# Nanobody variants against L-rhamnose mutarotase

The target is L-rhamnose mutarotase from Actinomycetes.

Target sequence: MGVRKIDESTEDEGVDVERVCFTMRLKPERVADYLAAHETVWPEMLDALRETGWSDYSLFVDREEALVVGFLETDDFEGAIAAMNEREVNARWQATMAGFFAEETAPDRTMKRLTEYFRLRGGAEGSAERCCDPSAEGACDRGSHVTRPDQAS

Starting nanobody, numbered sequentially like the target: QVQLVESGGGLVQAGGSLRLSCAASGYTISTAVMGWFRQAPGKEREGVAAMLPSGGSTLYADSVKGRFTISRDKGKNTVYLQMDSLKPEDTATYYCAAPLFALLGVALHHWGQGTQVTVSS

The two are predicted to dock like this:
């Protein structure tokens, strides 16, 4: 009875959120270097991404095809890019990454933004929960993605 | 469709000066980081100078601070590198660059074809 939803999003609220998916082709011989560079991303770079509106940002790789797929949510993708371009740490990161990926005279052909053509809506996840907890661990569980408070830009 | 064309390289004696230019088309330089990189034979390409879009912030490699100055002309959509007090170790092919994204897995740059700078001792 008392089902108190903290977060119940079964409708396309959108709230100006852009869902961005893109692909990038790597040089096959540099895939390992790409992945290694991401094992030690600078904390200041991560903070810049968070502060400029990159939410739920994930990078996926198909090593055999040298293909990276990125996904994120943001209020304004072009604005997020523009804000990152103002960050000094980003310029330093770009200089570091250039050492791994130089030599393409037309690198803009290696990255494409894809169009979303289908979305299954509704997938509520953990929007409920709490724990009244009789004992520490058997507590009725929480749906923990209630932590999306940073969507306000 | 983005093109960056470097020019202004050449042969110069140590202590001399050169001014490199990078004309951009298909890309508006006032909204992105613009940078100069160089690559000497047998070495990795390295960052030399960068300018943030706001126009006031610049970054330089330690090896060129005080000798090189990056600047831009928004009206001509052109970025410059003034190189003074040149040394033989500045000999390299110089490239203008503009990043595609300022992001982790997509930090590729648009590159020009490069312009050769040779500093004789």
């Amino acid at each position: 009875m008392g089902v108190r939803k903290i977060d119940e999003s079964t409708e396309d609220e959108g709230v100006d959120v852009e869902r961005v998916c893109f692909t990038m082709r790597l040089k096959p011989e540099r895939v390992a270097d790409y992945l290694a560079a991401h094992e030690t991303v600078w904390p200041e770079m991560l903070d810049a991404l968070r502060e400029t509106g990159w939410s739920d940002y994930s990078l996926f790789v198909d090593r055999e095809e040298a293909l990276v797929v990125g996904f994120l949510e943001t209020d304004d993708f072009e604005g997020a890019i523009a804000a990152m371009n103002e960050r000094e740490v980003n310029a330093r990161w770009q200089a570091t990454m250039a050492g791994f990926f130089a030599e393409e005279t037309a690198p803009d052909r290696t990255m494409k933004r894809l169009t979303e053509y289908f979305r299954l809506r509704g997938g509520a996840e953990g929007s409920a929960e709490r724990c009244c907890d009789p004992s520490a661990e058997g507590a009725c569980d929480r749906g923990s993605h209630v932590t999306r408070p940073d969507q306000a830009s | 469709q983005v093109q960056l064309v470097e020019s202004g390289g050449g042969l110069v004696q140590a202590g001399g000066s050169l001014r490199l230019s990078c004309a951009a088309s298909g890309y508006t330089i006032s909204t992105a980081v613009m940078g100069w990189f160089r690559q000497a034979p047998g070495k990795e390409r390295e960052g030399v100078a960068a300018m943030l879009p706001s126009g006031g912030s610049t970054l330089y490699a330690d090896s060129v601070k005080g000798r090189f100055t990056i600047s831009r002309d928004k009206g001509k959509n052109t970025v410059y590198l003034q190189m003074d007090s040149l040394k033989p170790e500045d000999t390299a092919t110089y490239y203008c660059a503009a990043p595609l994204f300022a992001l982790l897995g997509v930090a590729l740059h648009h590159w020009g074809q490069g312009t050769q700078v040779t500093v004789s001792s």

All structures and binding effects described here come from computation rather than measurement.

## 1. L104→A and G105→L

If L104→A and G105→L are introduced into the binder's CDR3, binding is predicted to improve. L104 originally contacts target H38, V41, L49 and W93. In a shifted pose, L105 takes over these partners, adds M45, Y57 and L59, and hydrogen-bonds through its backbone to H38 and W93. The smaller A104 lies against target L49, W54 and M84. Leucine probably fills this largely hydrophobic pocket better from position 105. This variant becomes the baseline.

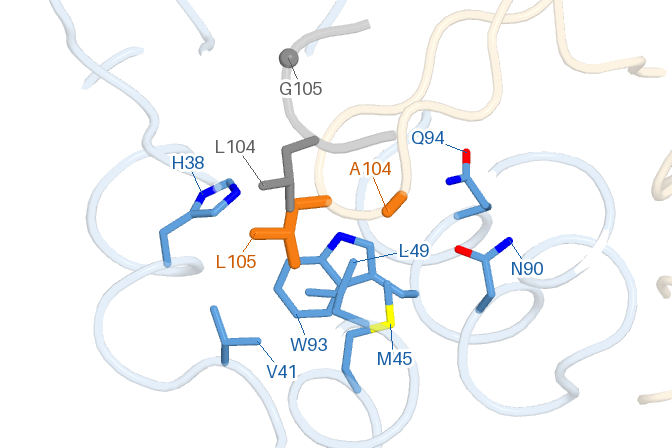
L104→A and G105→L near target H38, L49 and W93, with the old binder laid onto the new pose (old side chains gray, new ones orange, target residues blue). These views use one predicted model apiece and draw its polar contacts as dashes; the discussion ignores those that don't recur across predictions.

## 2. V33→N and F101→N

For the variant with V33→N in CDR1 and F101→N in CDR3, the predicted result is parity with the baseline. Binder N33 keeps the valine's contact with target A91 but loses N85. N101 touches target M111 just as phenylalanine does, suggesting that the ring contributes little in this pose. Neither mutation is kept.

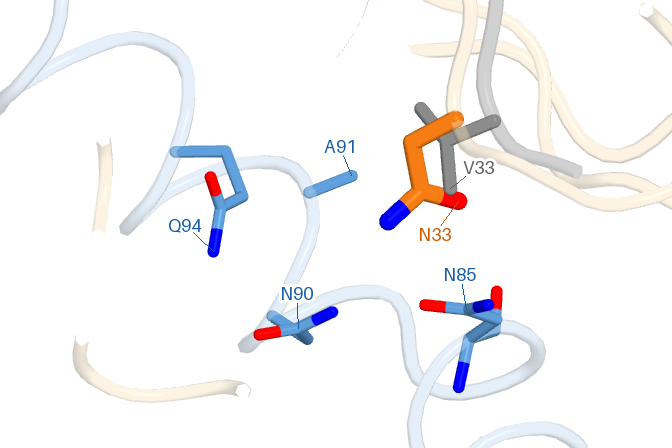
V33→N beside target N85 and A91.

## 3. L59→R and L103→F

With L59→R in CDR2 and L103→F in CDR3, predicted affinity falls sharply. In the baseline, binder L59 rests against target E88 and A91, and L103 against F22, F77 and M111. The variant cannot be placed reliably on the target, so no new contacts explain the loss. Phenylalanine may be too bulky for its site, but arginine could equally be responsible. The baseline stands.

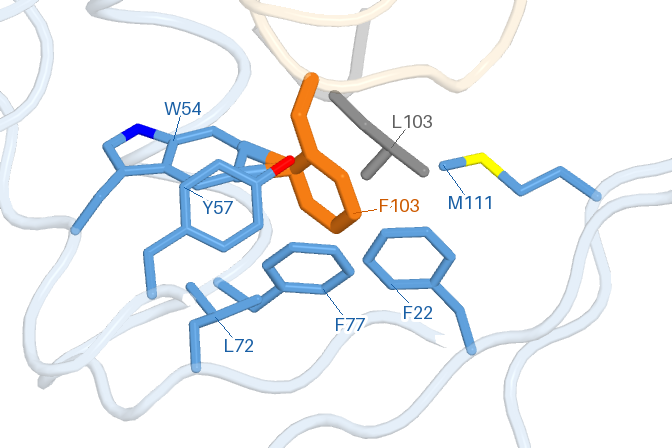
L103→F with target F22, F77 and M111.

## 4. L103→P and V106→L

If CDR3 receives L103→P and V106→L, binding is expected to strengthen. Binder P103 retains target F22, F77 and M111 and adds W54, although the backbone hydrogen bond to Y57 is absent in this model. L106 extends beyond target F22 and M24 to Y34 and L59. Proline's compact ring suits aromatic neighbors and may stiffen the loop, though the two contributions cannot be separated. Both mutations are carried forward.

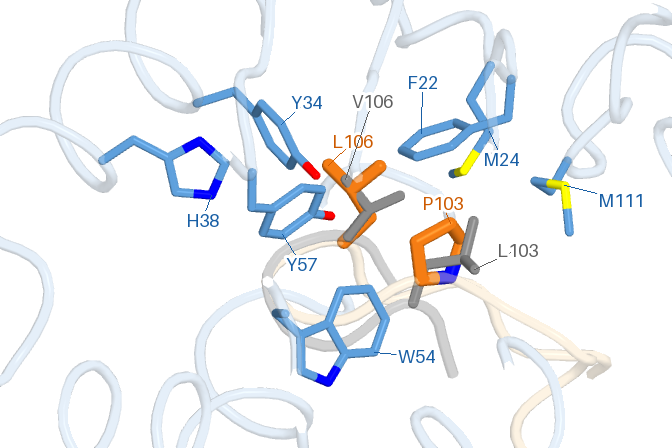
L103→P and V106→L among target F22, M24, Y34 and W54.

## 5. L100→N and A107→P

The variant with L100→N and A107→P in CDR3 shows a predicted gain over the baseline. Binder L100 only grazes target T110, and N100 has no consistent partner. P107 exchanges alanine's contact with target M97 for L26, Y34 and F101. Better nonpolar packing at 107 is a plausible cause, as is removing a largely unused leucine at 100. Both mutations enter the baseline.

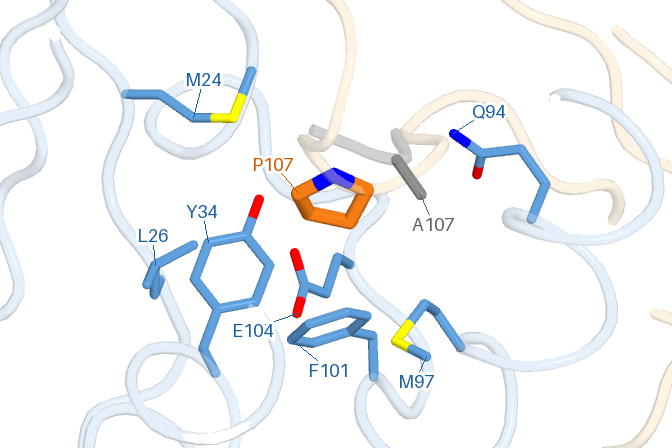
A107→P near target L26, Y34, M97 and F101.

## 6. V33→I and A102→N

With V33→I in CDR1 and A102→N in CDR3, predicted affinity is maintained. Binder I33 adds target A91 to the existing N85 contact, while position 102 trades a faint contact with I81 for faint ones with M24 and Q94. The pose shifts: binder F101 reaches target M45 and L49, but A104 loses W54 and its backbone bond to Y57, and binder E44 loses a salt bridge to target R30. These changes may roughly cancel. The baseline is unchanged.

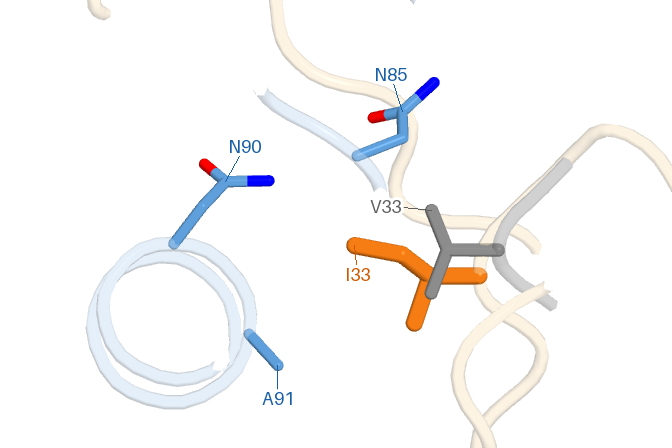
V33→I beside target N85 and A91.

## 7. A32→G, P99→M and A102→N

If A32→G is introduced into CDR1 together with P99→M and A102→N in CDR3, modelled binding improves. Binder M99 lies against target Q94, whereas proline only brushes N85. G32 and N102 make marginal contacts. The pose shifts with the same losses as in variant 6, and binder F101 now settles among target L49, W54 and M84. Because A102→N also occurs in that neutral variant, it is unlikely to explain the gain alone; methionine's reach or a more accommodating backbone may help. All three mutations are retained.

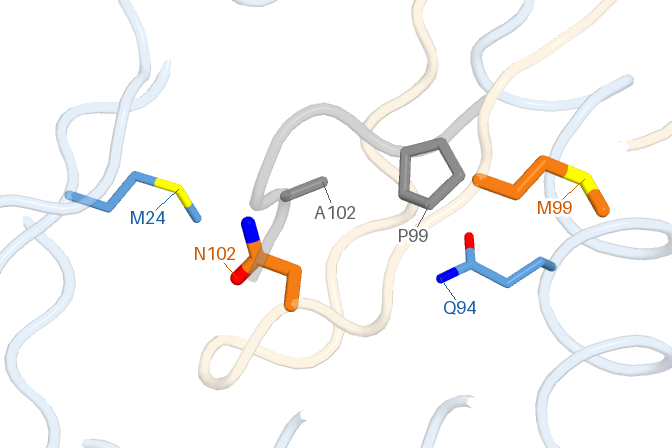
P99→M and A102→N near target M24 and Q94, with the old binder laid onto the new pose.

## 8. A104→F, L105→I and L106→E

For the CDR3 variant A104→F, L105→I and L106→E, the predicted result is a loss relative to the baseline. Binder F104 spreads from target M24 to neighbors including F22, V68 and M111. I105 gains target V41, L49 and Y57 but loses L59 and the backbone bond to H38. E106 forms a salt bridge with target R109 and gives up target F101. Crowding at 104, or the cost of placing a charge beside target M24 and Y34, may outweigh the added contacts. The variant is set aside.

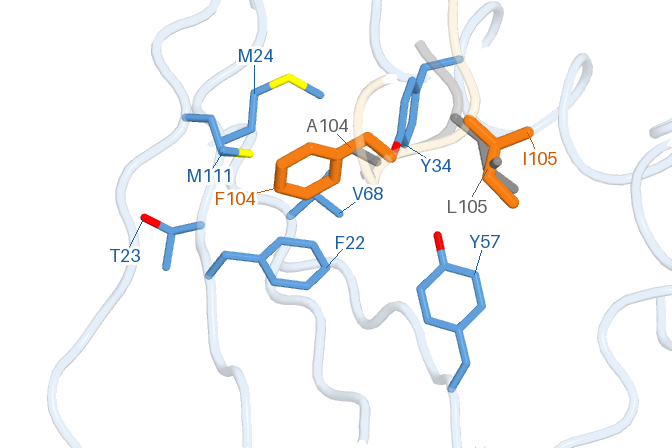
A104→F and L105→I near target F22, M24, Y34 and Y57.

## 9. P53→H and P103→V

With P53→H in CDR2 and P103→V in CDR3, computed affinity drops steeply. Binder P53 sits against target N85 and E86, whereas histidine finds no stable partner. V103 preserves most of the proline's contacts, including a backbone bond to target Y57 that is present in the current baseline, but loses I81. The lost CDR2 contact may matter, as may the removal of prolines that restrain both loops. Neither mutation is kept.

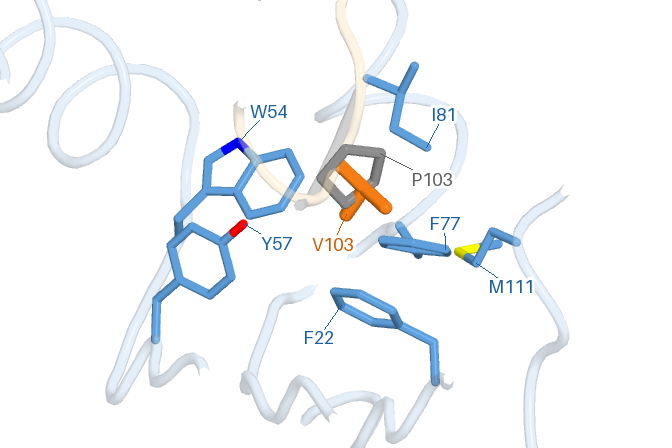
P103→V among target F22, W54, F77 and I81.

## 10. P103→M and H109→N

If CDR3 receives P103→M and H109→N, binding is predicted to weaken. Like valine, M103 stays in the aromatic pocket but loses target I81. Binder H109 hydrogen-bonds to target Q94 and contacts A98, while the shorter asparagine only skims them. Either change could account for the decline. The baseline stands.

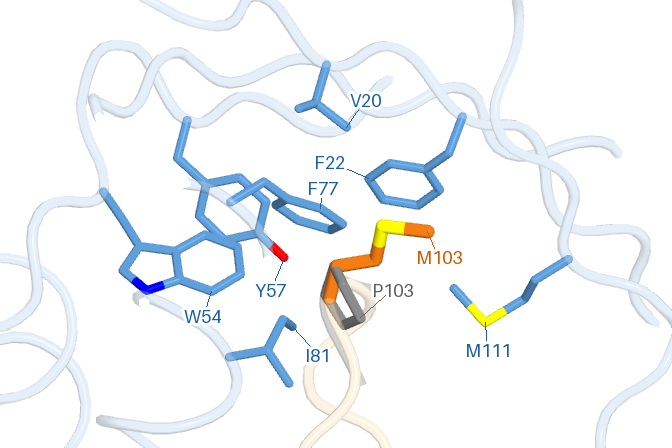
P103→M among target F22, W54, F77 and I81.

## 11. T31→S, L52→Q and F101→Y

The variant combining T31→S in CDR1, L52→Q in CDR2 and F101→Y in CDR3 shows a large predicted loss. Binder S31 drops a marginal contact with target N85, and Q52 leaves E88 to bond with the E86 backbone. Y101 loses the phenylalanine's contacts with target L49, W54, M84 and N90, along with its backbone bond to N85. Binder P103 also loses target Y57 and F77. The added hydroxyl may fit poorly in the mostly nonpolar site, although it is not tested alone. None of these mutations is kept.

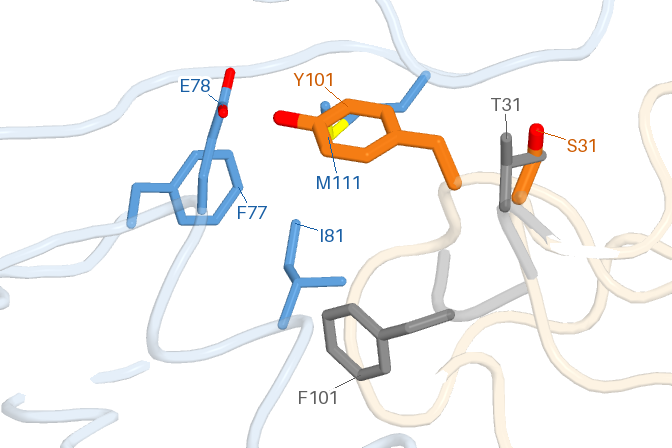
F101→Y and T31→S, with target F77, I81 and M111 drawn and the old binder laid onto the new pose.

## 12. V33→Y, S54→N and N100→S

With V33→Y in CDR1, S54→N in CDR2 and N100→S in CDR3, predicted affinity worsens greatly. Binder Y33 gains hydrogen bonds to the backbone of target N85 and R87. However, N54 loses the serine's side-chain and backbone bonds to target E86, and S100 loses the backbone bond that N100 now makes to Q94. Binder A104 also separates from target M24 and Y34. The tyrosine's new bonds apparently do not compensate. The baseline is unchanged.

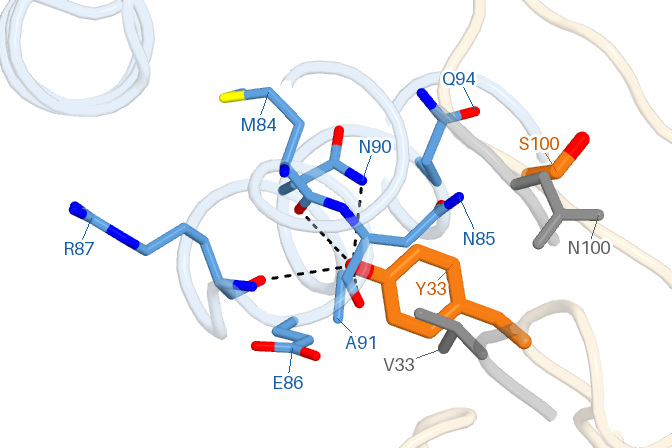
V33→Y and N100→S near target N85, R87 and Q94.

## 13. P53→K and F101→K

If P53→K is introduced into CDR2 and F101→K into CDR3, binding is expected to weaken. Binder K53 forms a salt bridge with target E86 but loses N85. The pose shifts, and K101, like Y101, is out of the site formed by target L49, W54 and M84. That site is a poor home for a charge. Variant 2 tolerates a polar residue at 101, but in an earlier pose where phenylalanine does not occupy this site. The variant is set aside.

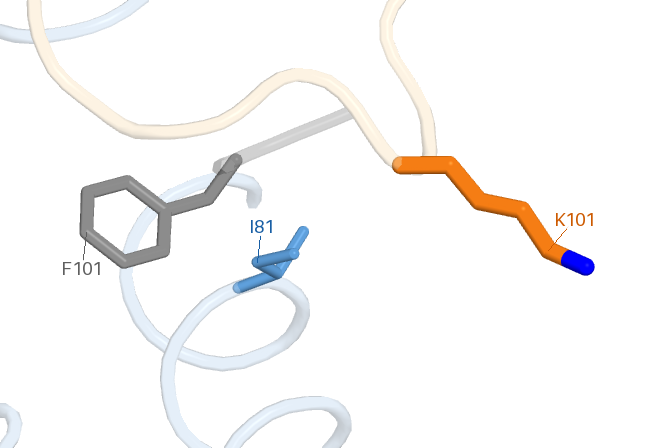
F101→K near target I81, with the old binder laid onto the new pose.

## 14. L52→Q and S54→G

For the CDR2 variant L52→Q and S54→G, the predicted result is weaker binding than the baseline. Binder Q52 keeps target E88 and adds hydrogen bonds to the backbone of E86 and R87. G54 retains the backbone bond to target E86 but lacks the serine hydroxyl. Together with variant 12, this suggests that the hydroxyl matters, although Q52 also appears in the unfavorable variant 11. Neither mutation is kept.

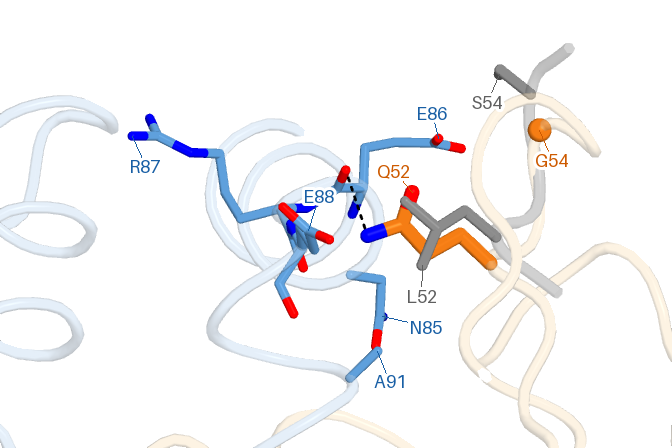
L52→Q and S54→G beside target E86, R87 and E88.

## 15. L59→V, L106→V and H109→Y

With L59→V in CDR2 and L106→V and H109→Y in CDR3, predicted affinity improves. Binder V59 keeps target E88. V106, a return to the starting residue, holds target M24 and Y34 but releases F101. Y109 hydrogen-bonds to the backbone of target Q94 and A98 and lies against both, as well as target F101 and A102. Tyrosine's larger ring and hydroxyl are the likeliest source of the gain, though no variant isolates them. All three mutations are carried forward.

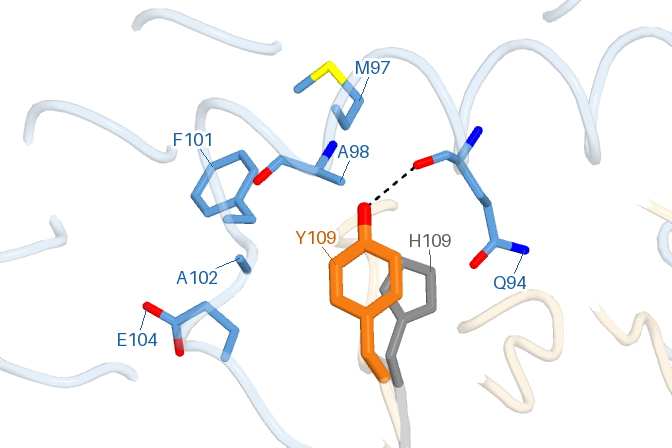
H109→Y near target Q94, A98, F101 and A102.

## Final design

Variant 15 is the best overall, with a confidently modelled interface and predicted binding far better than that of the starting nanobody.

Final sequence: QVQLVESGGGLVQAGGSLRLSCAASGYTISTGVMGWFRQAPGKEREGVAAMLPSGGSTVYADSVKGRFTISRDKGKNTVYLQMDSLKPEDTATYYCAAMNFNPALVPLYHWGQGTQVTVSS

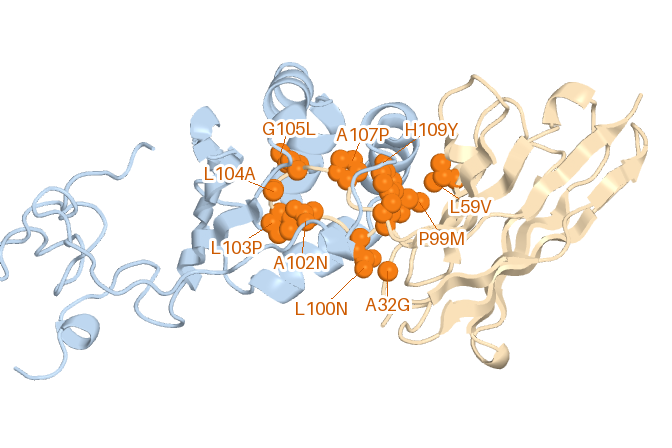
The final complex, with the target pale blue, the binder pale orange and side chains that differ from the start shown as orange spheres.

## What the target favors

The predictions favor a largely nonpolar CDR3 that fills the target's hydrophobic cleft. In the final pose, this means phenylalanine at binder 101 against target L49, W54 and M84, and proline at 103 against F22, W54, F77 and I81. Alanine at binder 104 accompanies leucine at 105, which fills the pocket by target H38 and L49. Valine or leucine suits 106, followed by proline at 107.

Around the cleft, the predictions favor binder M99 and Y109 along the target's Q94–A98 helical segment, and binder P53 and S54 at target N85 and E86.

Changes to avoid include bulky aromatics at binder 103 or 104, charges at 101 or 106, tyrosine at 101, and replacement of P53, S54 or P103. Each appears in a variant predicted to bind more weakly, though always alongside other mutations. New salt bridges and hydrogen bonds do not rescue the variants that give up established packing or anchoring bonds.